Biochemist: The site on this SnoaL-like domain-containing protein from Cyanophyceae mixes greasy side chains with polar aromatic ones and a charged rim. How does a 68-residue minibinder cover that without stranding polar groups?

The target: MDPSPLFVTPETKQETILDIAKRLIAAVEANNIEEYITYFAPDGAYKIANNPPIIGPQAIKDFALPIMGMFSKVSHDVHNMWQVDDNTVTVELDVTYFRKDGKVFKFPCLNIIRFQGNKVQEYQAFLDANPAFS

The starting binder: MSYFEELFKGLDSETFEELKKAAQDIMEKNDGKISSEETSKFFDLAEEQAKNNPKVAKALALLISFFA

Predicted complex (target, then binder):
């Protein structure tokens, strides 16, 4: 009888950062802001390209709520998701924003998601939405 | 709404105050429950301002880039 197996956490208890990245996207699409912010570290940041980051779960929620009110849906067509090192996932996707007034915008996007353990330390999105307003 | 203020802080004062007031009105009405009419009014104002102000166009592009 080997007591060592009692101390090994099953692989089903240790989610991969790829699994967490998938859950982040699913939480957005479910309009579940309370779940979404749980994936961020206490000082974790959401950042759009080179703009100042939104730091911390509460700040992210406060920013997200009005935006969620203007859109009926945000949809992600994921083309590729790569774990590029122990703590980094990149996601290549098309994001589609459905405004509540019926207008629709679709952009190619690259996300770089940096983890500290199983929490997001930085979620950085790269896209060019300027064509919607030029 | 302190991040909205930081996001738009580089705009001229009249454009900034107009967008800020429209966003505040939307946020205050229904605890984030915004009608299609209110959404349309906000974006109509913002898009009209964007036609003559590239900084507004850029700010709107950044605003809608959330949840990518």
């Amino acid at each position: 009888m080997d007591p060592s197996p009692l101390f090994v956490t099953p692989e089903t208890k240790q989610e991969t950062i790829l699994d967490i990245a998938k859950r982040l996207i699913a939480a957005v699409e479910a309009n579940n802001i309370e779940e979404y912010i749980t994936y961020f570290a206490p000082d974790g940041a959401y950042k759009i390209a080179n703009n100042p980051p939104i730091i911390g779960p509460q700040a992210i929620k406060d920013f997200a709520l009005p935006i969620m009110g203007m859109f009926s849906k945000v949809s992600h067509d994921v083309h590729n998701m790569w774990q590029v090192d122990d703590n980094t996932v990149t996601v290549e996707l098309d994001v589609t924003y459905f405004r509540k007034d019926g207008k629709v915008f679709k952009f190619p996007c690259l996300n770089i998601i940096r983890f500290q353990g199983n929490k997001v330390q930085e979620y950085q999105a790269f896209l060019d939405a300027n064509p919607a307003f030029s | 709404m302190s991040y909205f203020e930081e996001l738009f802080k580089g705009l001229d004062s009249e454009t900034f105050e107009e967008l800020k007031k429209a966003a505040q009105d939307i946020m205050e009405k229904n605890d984030g429950k915004i009608s299609s009419e209110e959404t349309s009014k906000f974006f109509d104002l913002a898009e009209e301002q964007a036609k003559n102000n590239p900084k507004v166009a850029k700010a709107l592009a950044l605003l809608i880039s959330f949840f990518a």

Structural biologist: Every structure and outcome here comes from prediction, not experiment. The binder's fourth helix and tail, ending in F66, F67 and A68, reach among target Y46, H76 and Y97. Helix 1 lies by target F63 and P66, and helix 3 crosses target M70. Each trial is compared with the incumbent, the best design so far.

Biochemist: Is the A61S, I64M variant predicted to bind more tightly or more loosely?

Structural biologist: Neither, so the incumbent stays. In helix 4, serine only grazes target A129 and N130, where alanine sat snugly. Methionine keeps isoleucine's contact with target F71 and F133, but trades F107, A129 and a backbone hydrogen bond to Y97 for contact with F105 and Y97. Gains and losses may cancel.

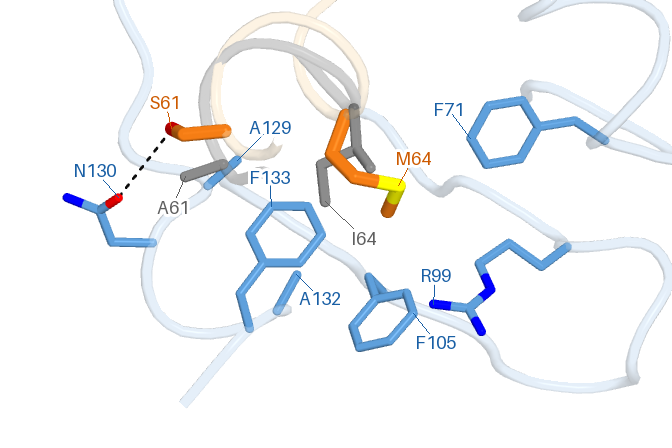
Binder A61S and I64M near target F71, F105, A129 and F133, with old side chains gray, new ones orange and target residues blue. The close-ups each come from a single predicted structure, whose polar contacts are dashed; a bond that most other predictions lack is treated as absent in the text.

Biochemist: Does F42R improve predicted binding?

Structural biologist: No, it is a regression. F42, in helix 3, rests against target M70. The variant has no reliable placement, but a charged arginine is probably a poor partner for a greasy methionine.

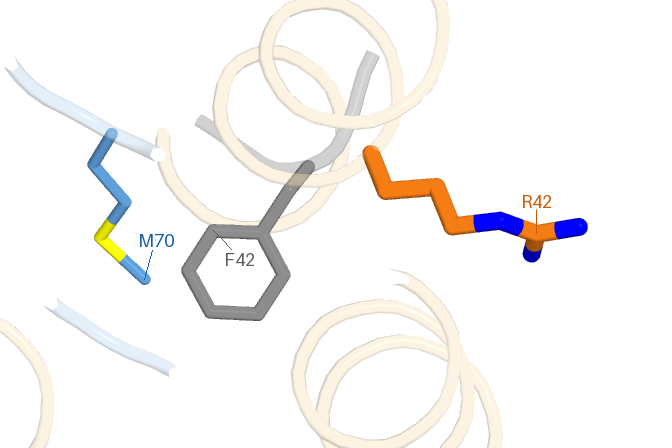
Binder F42R beside target M70.

Biochemist: How does A61T alter recognition in the model?

Structural biologist: It is essentially unchanged. Threonine keeps alanine's contact with target A129 but not N130, so there seems to be room for a small branched residue.

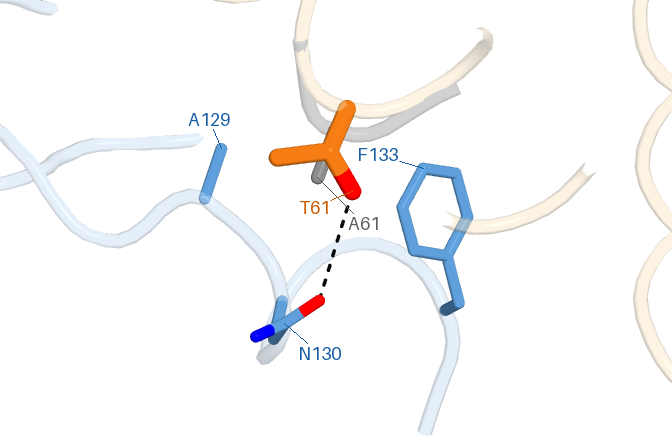
Binder A61T near target A129, N130 and F133.

Biochemist: Tell me what A68G does to predicted affinity.

Structural biologist: It leaves it about the same. The terminal residue loses contact with target L127, but its backbone still hydrogen-bonds to target H76 and N111, with Y97 replacing Y46. The backbone seems to matter more than the methyl group.

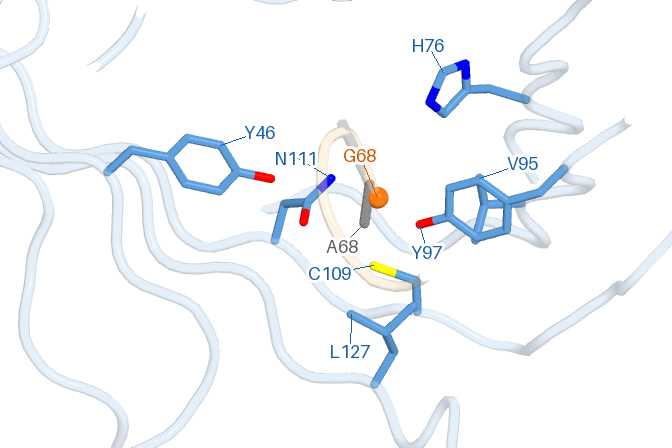
Binder A68G among target Y46, H76, Y97, N111 and L127.

Biochemist: Classify Y3R: is it expected to enhance affinity, reduce it, or be neutral?

Structural biologist: Neutral. In helix 1, tyrosine hydrogen-bonds to the backbone of target P52 and leans on I54 and F63, while arginine merely brushes F63. The contacts don't explain why that costs so little.

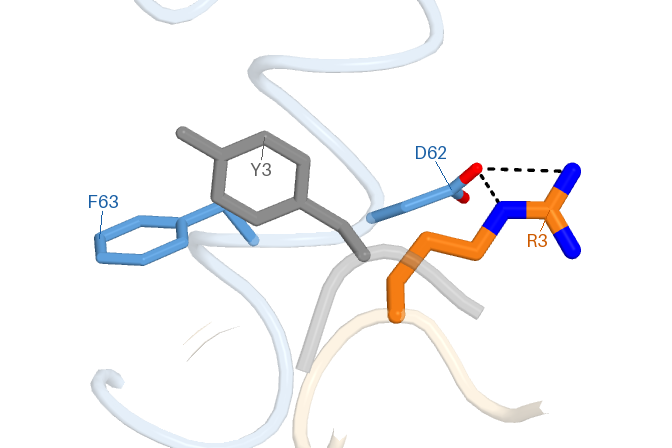
Binder Y3R near target D62 and F63, with the old binder laid onto the new pose.

Biochemist: With I26A, S65R and F66E together, is modelled binding tighter or looser?

Structural biologist: Far looser, with no trustworthy pose. I26, in helix 2, only skims target M70, but S65 fits against target I48 and L127, and F66 nestles among target Y46, I54, F63, A64 and I67. Burying charges there is probably costly, though no mutation is isolated.

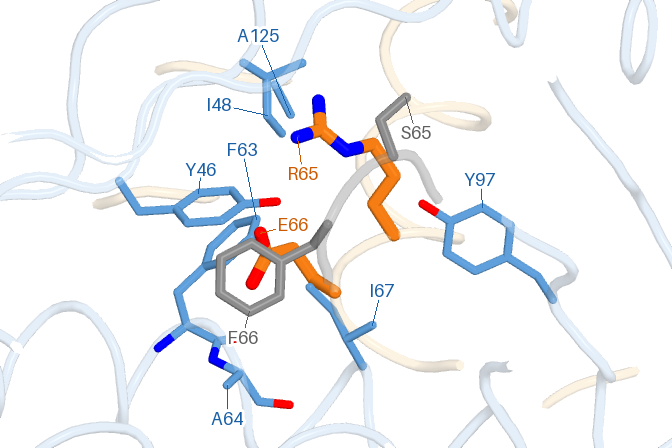
Binder S65R and F66E near target Y46, I48, F63 and Y97, with the variant laid onto the earlier design's pose.

Biochemist: Is F42Y a predicted improvement?

Structural biologist: No, a regression, and its placement is uncertain. Tyrosine keeps the ring that meets target M70, so aromaticity is apparently not enough. The hydroxyl may lack room or a partner.

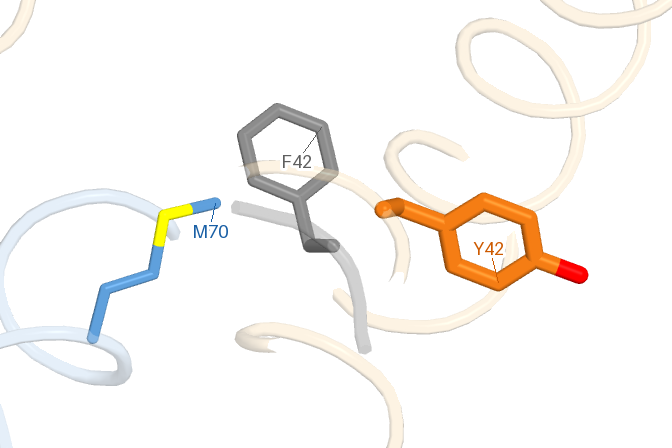
Binder F42Y beside target M70, with the variant laid onto the earlier design's pose.

Biochemist: How do A50L, A61L and F66L alter predicted recognition?

Structural biologist: It worsens, and the pose becomes unreliable. A50, in helix 3, lies just within reach of target F133, and A61 sits against target A129 and N130. Leucines might crowd those spots, or underfill the space F66 occupies; this trial can't say which.

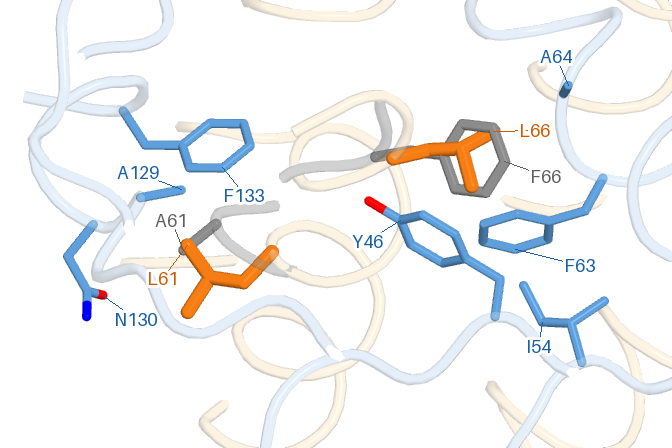
Binder A61L and F66L near target Y46, F63, A129 and F133.

Biochemist: What do L7F and L62T do to computed affinity?

Structural biologist: They leave it much as it is. In helix 1, L7 hardly reaches target F63, whereas phenylalanine meets F63, I54 and N51. In helix 4, threonine keeps leucine's contacts with target I48 and N51 and adds a hydrogen bond to N51. The extra contacts bring no evident gain.

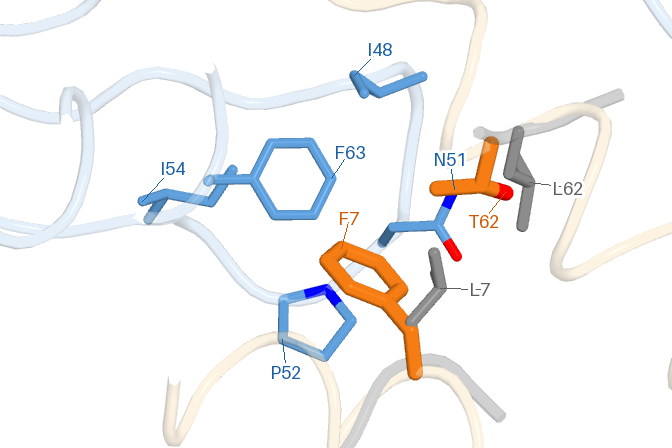
Binder L7F and L62T near target I48, N51, I54 and F63.

Biochemist: How would you classify F42H, going by the prediction?

Structural biologist: Affinity-reducing, again without a dependable pose. Arginine, tyrosine and histidine all add polarity and all fare worse, suggesting that this position beside target M70 needs a nonpolar side chain, whether for the interface or the binder's own fold.

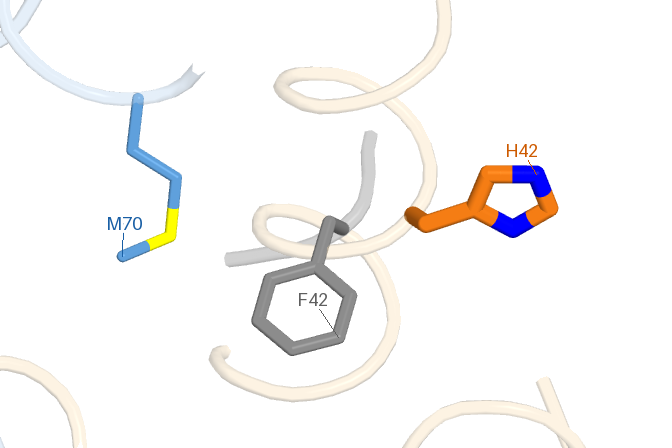
Binder F42H beside target M70.

Biochemist: Is D31P predicted to be a tighter or a looser binder?

Structural biologist: Tighter, and it becomes the incumbent. The aspartate, in the loop after helix 2, has no lasting target contact. Proline lies against target L65 and M68, and its backbone hydrogen-bonds to target K100. Binder S36 also gains a hydrogen bond to K100's backbone, and binder F43 reaches target F71. Proline plausibly stiffens the loop while offering a nonpolar surface.

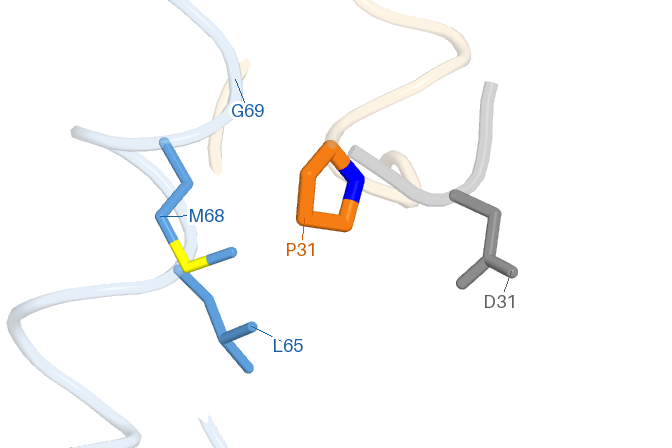
Binder D31P near target L65, M68 and G69, with the old binder laid onto the new pose.

Biochemist: On that background, do L62I and I64M improve modelled binding?

Structural biologist: Yes, a large improvement, and both are carried forward. Isoleucine 62 keeps target N51 but loses I48. Methionine 64 meets target F71, Y97, F105 and F133, just as isoleucine does in the D31P design. Binder Y3, F4 and T39 gain contact with target P52, F63 and D101, respectively. A flexible methionine may settle better among those rings, but the contacts hardly explain so large a gain. I64M with A61S was neutral, so neither mutation can take sole credit.

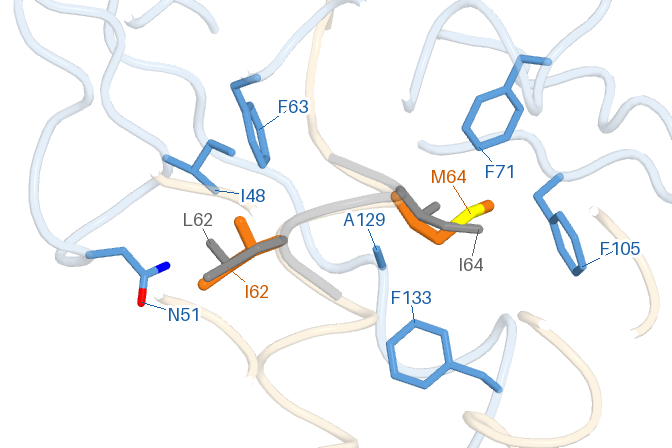
Binder L62I and I64M near target I48, N51, F71, F105 and F133.

Biochemist: How do S35T, Q49G and L63V alter recognition in the model?

Structural biologist: It improves, and all three join the incumbent. Binder positions 35, in a loop, and 49, in helix 3, make no persistent target contact before or after. In helix 4, valine keeps target I67 but gives up F63, while binder F4 gains I67. Binder M64 loses its backbone hydrogen bond to target Y97, and binder F66 loses target I54. The smaller valine might let helix 1 settle closer, but the cause is unresolved.

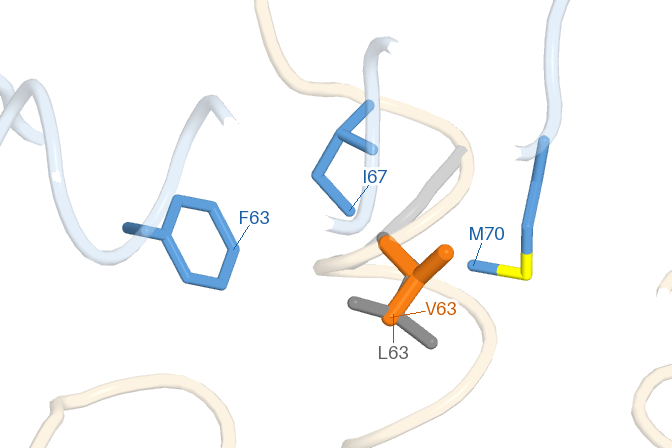
Binder L63V near target F63, I67 and M70.

Biochemist: Tell me what F4L and L7V do to predicted affinity.

Structural biologist: They lower it sharply. F4 spans target F63, P66, I67 and M70, whereas leucine retains only I67. Valine loses L7's contact with target F63, and binder Y3 lets go of target P52 and I54. Despite gains elsewhere, shrinking both side chains seems to loosen helix 1 from this hydrophobic patch.

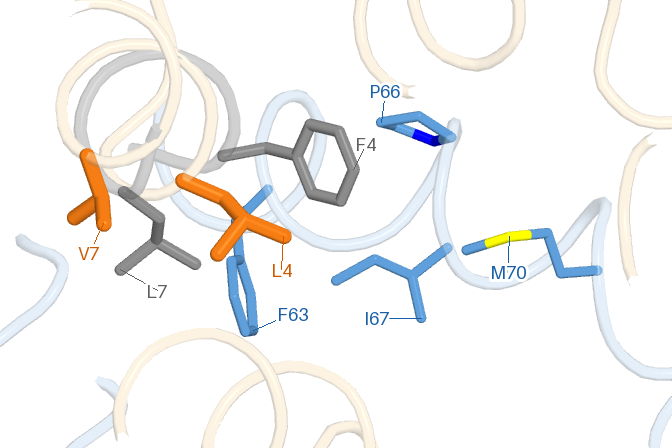
Binder F4L and L7V near target F63, P66, I67 and M70.

Biochemist: Classify the expected effect of T39A with N53Y.

Structural biologist: Neutral, so neither is kept. In helix 3, alanine retains threonine's contact with target M70 but drops K100 and D101. Loop position 53 stays clear of the target either way. Binder S36 and S40 also lose their hold on that rim, perhaps offset by a new salt bridge from binder E47 to target K103.

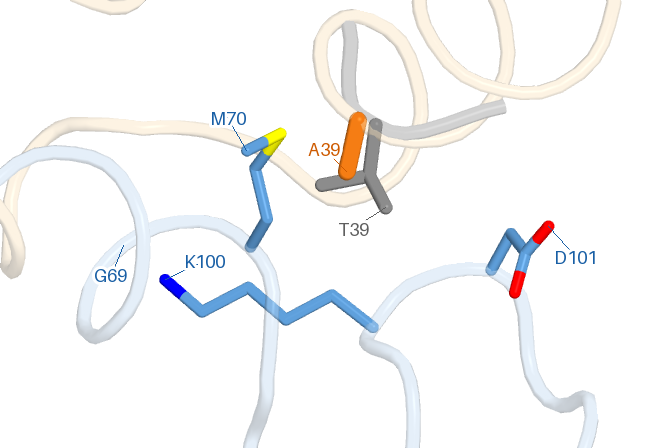
Binder T39A near target M70, K100 and D101.

Biochemist: Is the S36P, S40A variant computed to bind more tightly or more loosely?

Structural biologist: Neither. These helix 3 serines hydrogen-bond to the backbone of target K100 and to D101, respectively. Both bonds go, though alanine still touches D101. Such rim bonds probably compete with water and are worth little.

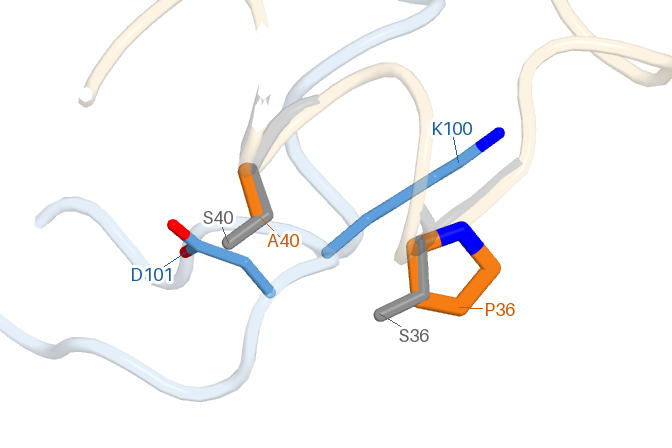
Binder S36P and S40A beside target K100 and D101.

Biochemist: Does M1S improve predicted binding?

Structural biologist: No, it is neither better nor worse. That fits an N-terminal position where neither residue engages the target.

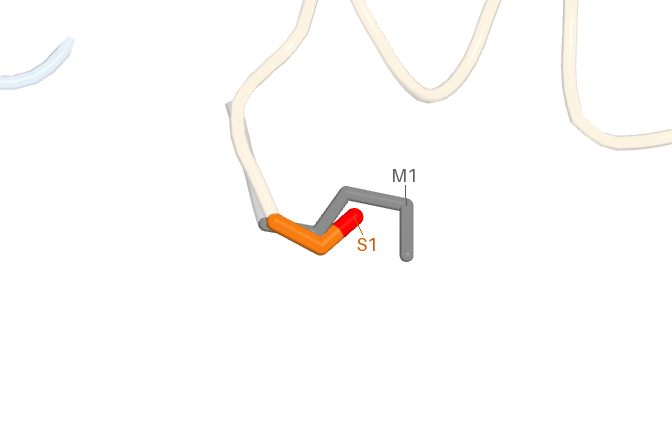
Binder M1S, with no target residue close enough to draw.

Biochemist: How do F4V, I34N and V63K alter modelled recognition?

Structural biologist: It worsens greatly, and no credible pose emerges. F4 covers the patch around target F63, I34 in the loop lies against target G69, and V63 touches target I67. Shrinking the first and making the others polar probably strips away hydrophobic contact, though their shares are unknown.

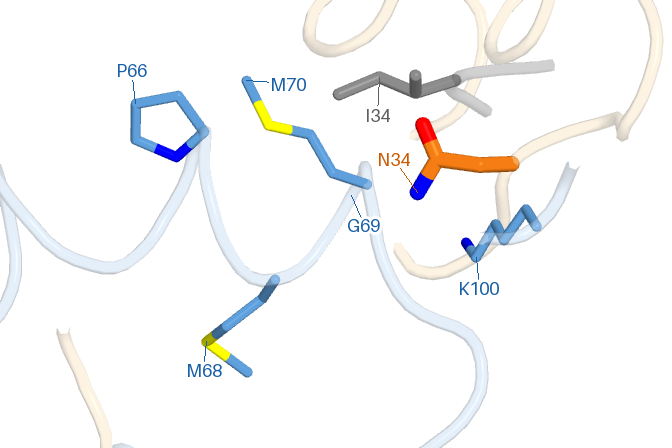
Binder I34N near target M68, G69, M70 and K100.

Biochemist: Which design comes out best overall?

Structural biologist: The one carrying D31P, S35T, Q49G, L62I, L63V and I64M. It is predicted to bind far better than the start, with a confidently modelled interface.

Its sequence: MSYFEELFKGLDSETFEELKKAAQDIMEKNPGKITSEETSKFFDLAEEGAKNNPKVAKALAIVMSFFA

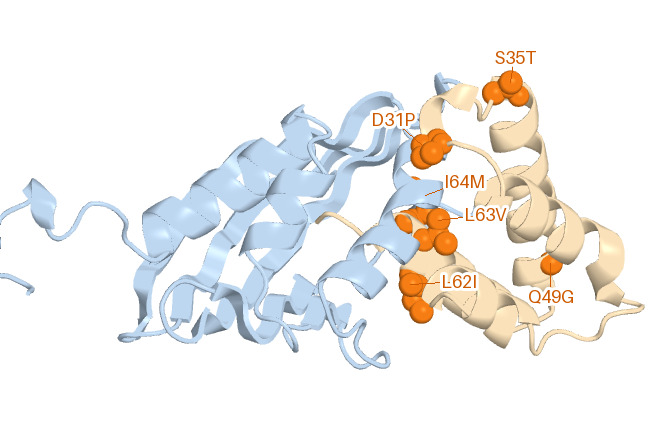
The whole final complex, with the target pale blue, the binder pale orange and side chains that differ from the start as orange spheres.

Biochemist: So what does this target want from a binder?

Structural biologist: The predictions favor nonpolar coverage of target F63, P66, I67 and M70, with phenylalanines at binder positions 4 and 42, supported by L7, I34 and V63. They favor proline at 31 against target L65, and I62 together with M64, the methionine lying among target F71, Y97 and F105. In the tail, they favor a small S65 and an aromatic F66, beside the untested F67, with backbone hydrogen bonds to target Y46, H76, Y97 and N111.

Binder positions 1, 3, 36, 39 and 40 look tolerant, and small residues serve at 61 and 68. The predictions argue against polar replacements at 42, shrinking 4 and 7 together, and charges at 63, 65 or 66, although only the warning about 42 rests on single mutations.